Binding this site means satisfying two kinds of chemistry at once. Greasy side chains, I43, M46 and M105, need to be covered by something equally greasy, but they sit among charged and polar groups: R40, R50 and E106, then S42, N108, S110 and N111. A binder that buries the first group without serving the second leaves charges and hydrogen-bonding groups stranded. The target is the bacillithiol system redox-active protein YtxJ from Flavobacteriales, possibly one domain of it. Everything here, structures and outcomes alike, is computed; nothing has been measured in an assay.

Target sequence: MGWFNKSSFNWTNIVSFNNLEDFMKLSYDHKLLLFKHSTRCSISSMAKNRIEVVNQSKIENCFLLDLISYREISDKIESIFQVKHESPQVLIIKDGKCIQHLSHMEINWSNIN

The binder is a small helical protein of 76 residues, and two of its helices touch the target.

Starting design: DMMVKMIKYTVMFIYQLLEDIYMYIHDELKARKGEDSDEVKIKRVIHRILKTILKTLMAILYTLDDILEEIEKANQ

Predicted complex (target, then binder):
């Protein structure tokens, strides 16, 4: 019965390099969460649902990247942050740097510092 | 294709149950970092076994997702 909590959770989508640029700028004011999501992947969907249904988010600014539609942005993210791409993957960004990354079954609010 | 979907959802259900147990143990081991009791040692072994099982189920789910995508393309 997590779907009520899910409906109150908001993602900001990254759909362009301009969005990524704005994301990078915002990271200097706030700690950001970037969820790299594959819409055809069962593991990614389960991880996304797990993030969405927890009542306490430790990070207010949560961003979603659709890996199927925006592979070129995902490639740029891997290059910028020097974190090997995985699907699904969560990156925690502060001051333009990836301070933590989680993949697959590790994606849980309890693992986010 | 319906049979493949039913297998996928069954495996997803099992994965989610085992993942909940895995994360429960993971969180406990994180809180007890540095402790060397017999209880903690046993939980580390269980944690490692569960991780291996989850990785196997994950590989199965990726394969089932690929099969379903191929079936969908063939029906277009």

In the starting model, the binder's helix 1 runs from K8, which hydrogen-bonds to the target's S42, through M12 and Y15 on M46, to E19 near R50 and M105, and on to H26, D27 and K30 by S110 and N111. Helix 2 lays L54, M58, L61 and Y62 over M105, I43 and C41, with D65 bonded to S42 and E69 paired with R40. Each step below is compared with the working design, the best version so far.

The first step is M23N, in helix 1. If the binder undergoes this replacement, its complex with the target is predicted to form about as readily as before, so the working design stays as it is. M23 packs on the target's N108; N23 makes only slight contact with N108 and R50. The likely reading is that asparagine gives up greasy surface but suits a polar neighborhood, so little is lost overall.

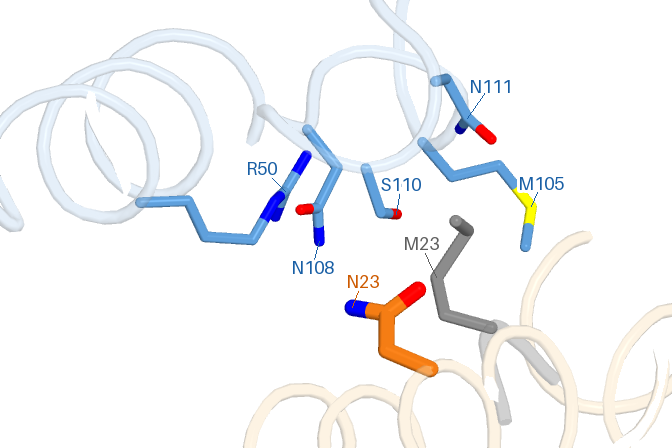
M23N, with the old side chain in gray, the new one in orange and the target's R50, M105, N108, S110 and N111 in blue. In every panel, a dashed line is a polar contact in that particular model; the description keeps to bonds found in a majority of the models.

The next step pairs K8I with H26N, near opposite ends of the helix 1 contact. Together they are a predicted loss for binding, and neither is kept. K8 hydrogen-bonds to the target's S42 and H26 to N111; with both replaced, the model no longer places the binder reliably, so no new contacts can be read. Isoleucine cannot make the side-chain hydrogen bond that lysine makes, which may contribute, but the pair was tried only together and the blame cannot be divided.

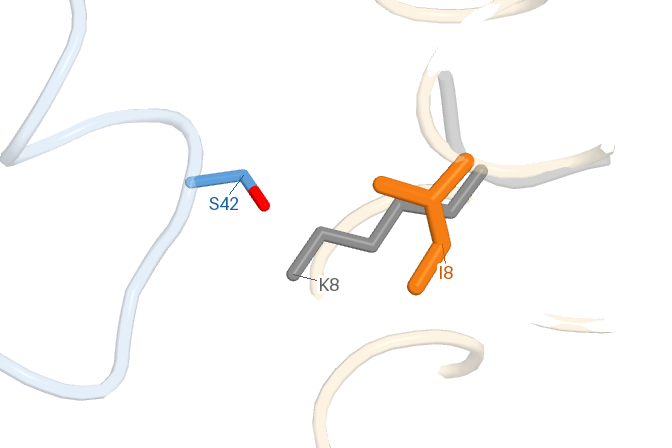
K8I, shown beside the target's S42.

In helix 2, the step is L54Y. The binding call for this replacement is a predicted weakening relative to the working design, which therefore keeps L54. Leucine packs on the target's M105, whereas the model with tyrosine has no dependable placement at the interface. Tyrosine is bulkier and carries a hydroxyl, and one or both probably fit poorly where a compact greasy side chain sits.

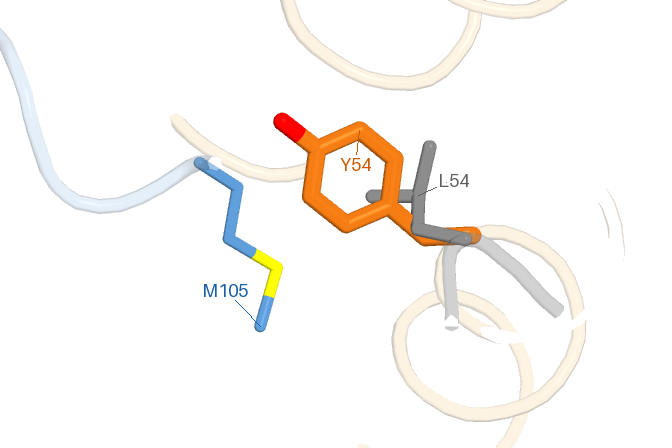
L54Y, shown with the target's M105.

One step further along helix 2 comes L61F. Applied to this binder, it is predicted to be strongly detrimental to binding the target, and L61 stays. L61 packs on the target's I43; with phenylalanine, the predicted arrangement becomes too uncertain to read. Both side chains are greasy, so the larger, flat ring is the likelier problem than any change in polarity.

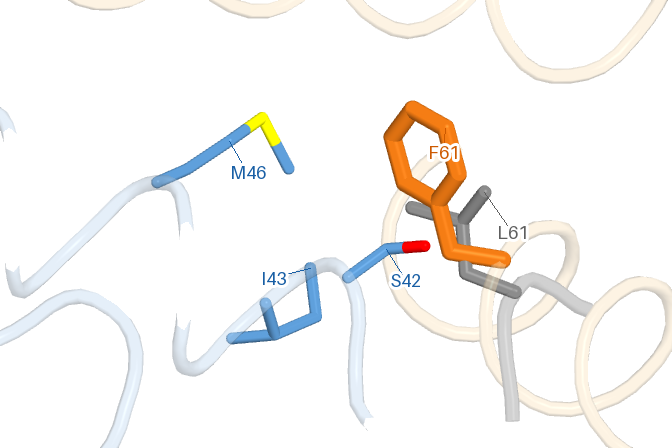
L61F, with the target's S42, I43 and M46.

Back in helix 1, the step is H26K. The predicted outcome is a more stable complex with the target, and K26 enters the working design. H26 hydrogen-bonds to the target's N111; K26 instead forms a salt bridge with E106, and the binder's neighboring Y22 gains a hydrogen bond to that same glutamate. Pairing a positive charge with E106 is the plausible source of the gain.

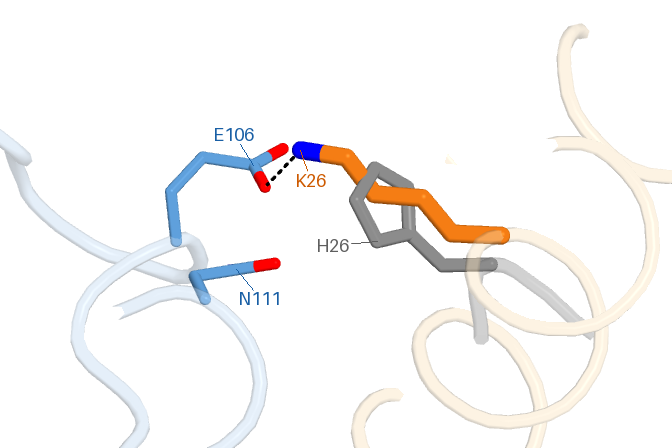
H26K, with the target's E106 and N111.

Position 23 comes up again, this time as M23L. If the binder undergoes this replacement, its complex is expected to form less readily, so M23 remains. Leucine still packs on the target's N108, as methionine does, but the binder's E19 no longer packs on R50. That lost contact may be part of the cost, though the contacts do not show why so similar a side chain should cause it.

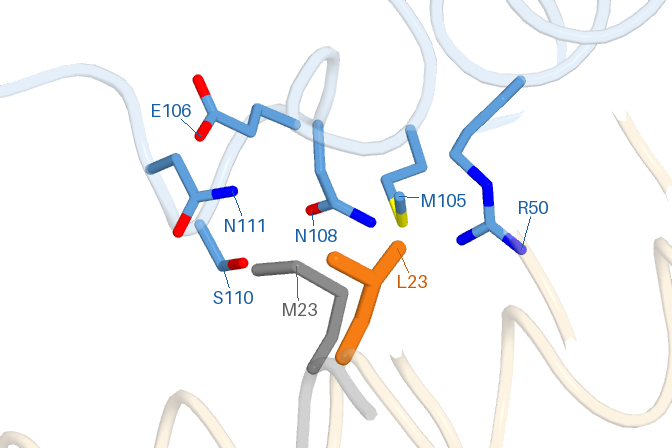
M23L, with the target's R50, M105, E106, N108, S110 and N111.

Near the start of helix 1, the step is M12E. It is a large predicted loss for binding and is not carried forward. M12 packs on the target's S42 and M46; with glutamate there, the model finds no trustworthy pose. A negative charge is a poor partner for a greasy methionine, and burying it without a compensating charge is probably what hurts.

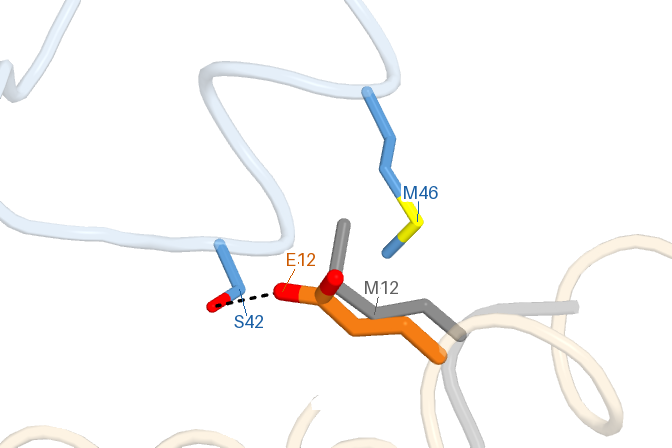
M12E, shown with the target's S42 and M46.

The following step joins K26Q in helix 1 to D65H in helix 2. The call for the pair is a predicted binding far weaker than that of the working design, which keeps K26 and D65. K26 holds the salt bridge to the target's E106, and D65 hydrogen-bonds to both the side chain and the backbone of S42. With both replaced, neither contact can be seen in a reliable model. Glutamine has no charge to offer E106, but how much of the damage belongs to each replacement is unknown.

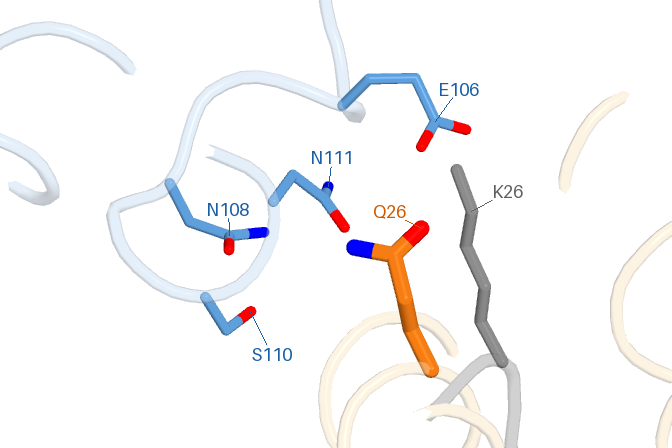
K26Q, with the target's E106, N108, S110 and N111.

In the middle of helix 1, the step is E19V. Applied to this binder, it is predicted to be highly beneficial for binding the target, and V19 joins the working design. E19 packs on the target's R50 and M105, while V19 is seen packing on R50 alone. The count of contacts does not explain so large a gain; a reasonable inference is that a small greasy side chain is cheaper to bury here than a charged one.

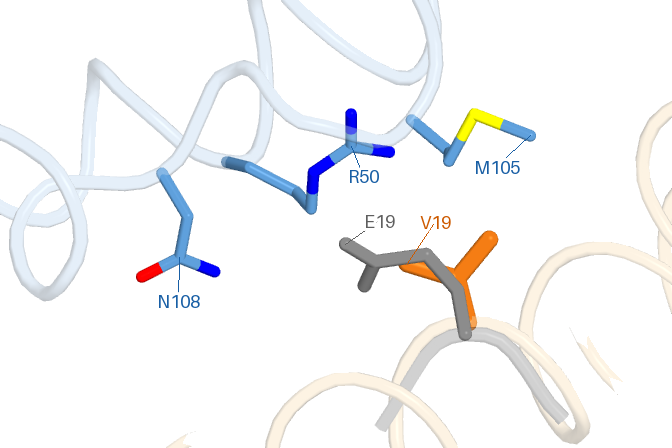
E19V, with the target's R50, M105 and N108.

Two positions earlier in the same helix, the step is L17T. The predicted outcome leaves the stability of the complex about unchanged, and L17 stays. Neither side chain has a steady contact with the target, which fits the small effect. Nearby, the binder's Q16 moves from M46 to R50, where it packs and hydrogen-bonds, but this shift brings no clear predicted benefit.

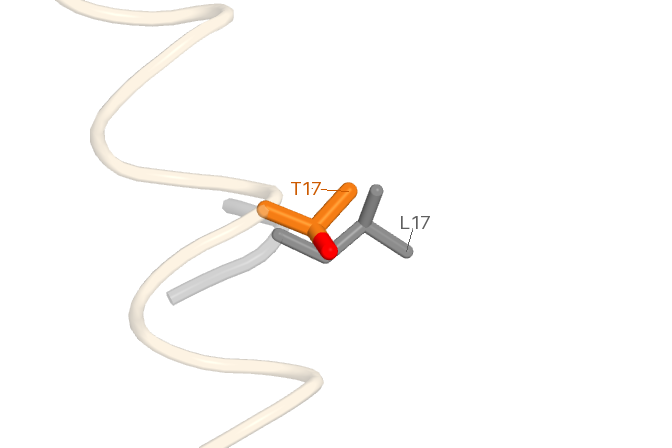
L17T, at a position with no target residue close enough to be drawn.

The next step combines M23N with E28K, both in helix 1. If the binder undergoes both, its complex is predicted to form more readily, and both enter the working design. M23 packs on the target's N108 and N111; N23 still packs on N108 and adds hydrogen bonds to N111 and to the backbone of M105. Residue 28 has no steady contact before or after. Q16 turns from M46 to R50, and V19 now also packs on M105. Asparagine's polar side chain suits these partners, yet M23N alone was neutral in the earlier design, so the gain belongs to the pair in this setting.

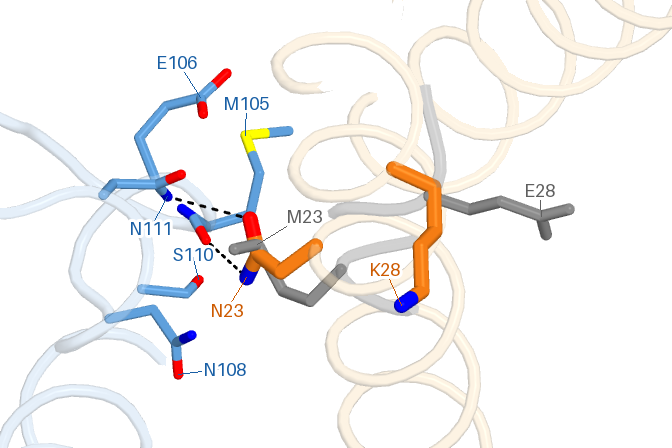
M23N + E28K, with the target's M105, E106, N108, S110 and N111.

One replacement in each helix makes up the next step, Y15E + Y62Q. The pair is a predicted loss for binding, and both tyrosines stay. Y15 packs on the target's I43 and M46, while E15 keeps only M46. Y62 packs on C41 and I43 and hydrogen-bonds to the backbone of S87, whereas Q62 has just a faint contact with C41. Exchanging aromatic surface for polar groups beside greasy residues is a likely cause, but the shares are not separated.

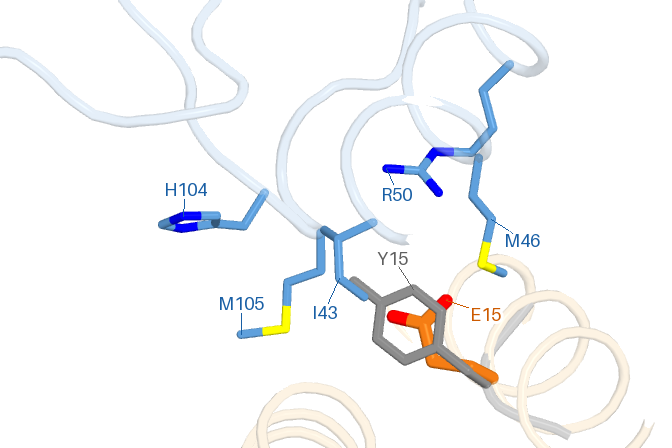
Y15E, with the target's I43, M46, R50, H104 and M105.

Position 62 is then changed by itself, as Y62M. The binding call is predicted to be unchanged relative to the working design, which retains Y62. Methionine loses the tyrosine's contacts with the target's C41, I43 and S87 and settles on nothing steady. Those contacts therefore seem to contribute little on balance, at least when a greasy side chain takes over.

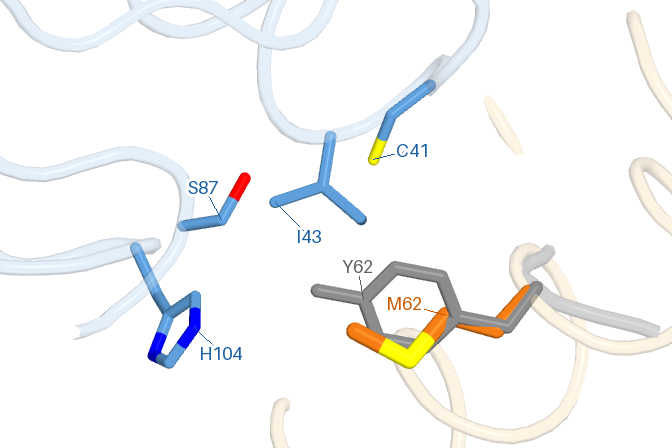
Y62M, with the target's C41, I43, S87 and H104.

Toward the end of the helix 2 contact, the step is E69K. Applied to this binder, it is predicted to be roughly neutral for binding the target, and E69 stays. Glutamate forms a salt bridge with the target's R40; lysine, with the same charge as arginine, has no steady contact. The lost pairing would suggest a penalty, but none is predicted, and the contacts do not say why.

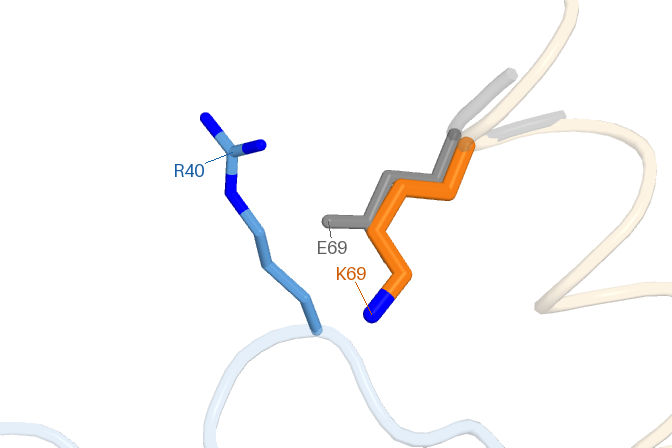
E69K, shown with the target's R40.

Leucine 54 is revisited as L54V. The predicted outcome leaves the complex about as stable as before, and L54 is kept. Valine, like leucine, packs on the target's M105, and the binder's K55 begins to pack there too. Both side chains are compact and greasy, which probably explains why they are interchangeable.

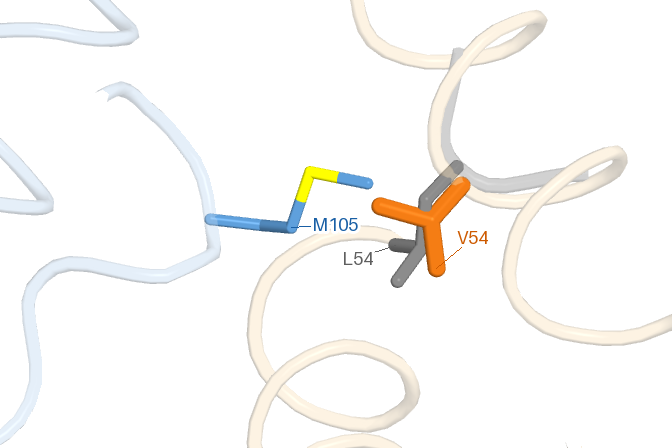
L54V, shown with the target's M105.

Y62S takes position 62 to a small polar side chain. If the binder undergoes this replacement, its complex is expected to form about as readily, and Y62 remains in the working design. Serine has no steady contact with the target, so the tyrosine's packing on C41 and I43 and its hydrogen bond to the S87 backbone all vanish. As with methionine, their loss carries little predicted cost.

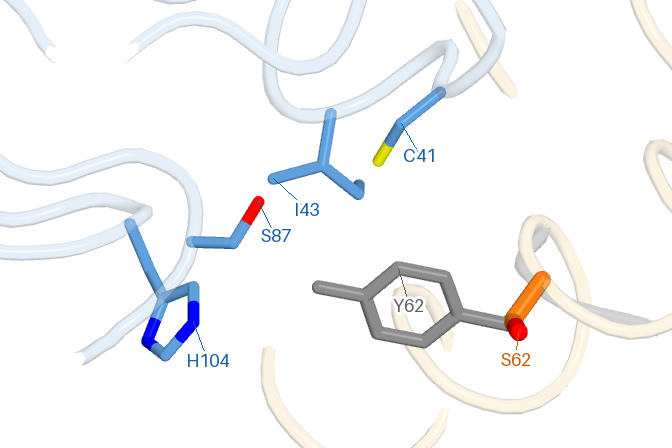
Y62S, with the target's C41, I43, S87 and H104.

The best design overall is therefore the one carrying E19V, M23N, H26K and E28K, and it is predicted to bind far better than the starting design.

Final design: DMMVKMIKYTVMFIYQLLVDIYNYIKDKLKARKGEDSDEVKIKRVIHRILKTILKTLMAILYTLDDILEEIEKANQ

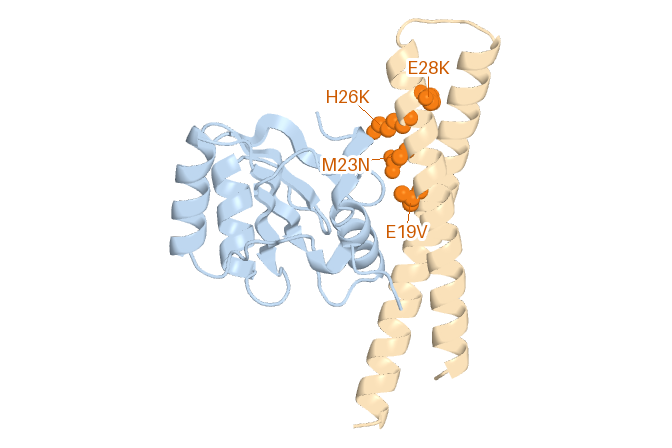
The whole final complex, with the target in pale blue, the binder in pale orange and the side chains that differ from the start as orange spheres.

What the predictions favor is a greasy core with well-matched polar contacts at its edge. Against I43, M46 and M105, positions 12, 54 and 61 want uncharged, greasy side chains of the right size: M12 does not tolerate glutamate, L54 accepts valine but not tyrosine, and L61 does not accept phenylalanine. Y15 probably belongs to this group, since its one replacement, by glutamate, was in a losing pair, and the other member's position tolerates both methionine and serine when changed alone. Position 19, beside R50 and M105, favors small and greasy valine over glutamate, even with an arginine nearby.

Close to E106, position 26 favors a positive charge; lysine improves on histidine, while asparagine and glutamine appear only in losing pairs. Position 23, near N108 and N111, takes asparagine at no cost and perhaps with profit, but leucine is worse than methionine. K8 and D65, both bonded to S42, are best left alone, though neither has been tested singly. Positions 17, 62 and 69 look forgiving, which makes them sensible places to adjust other properties. The things to avoid are charge set against the greasy patch, oversized rings in helix 2, and the assumption that every visible contact, even a salt bridge, is earning its place.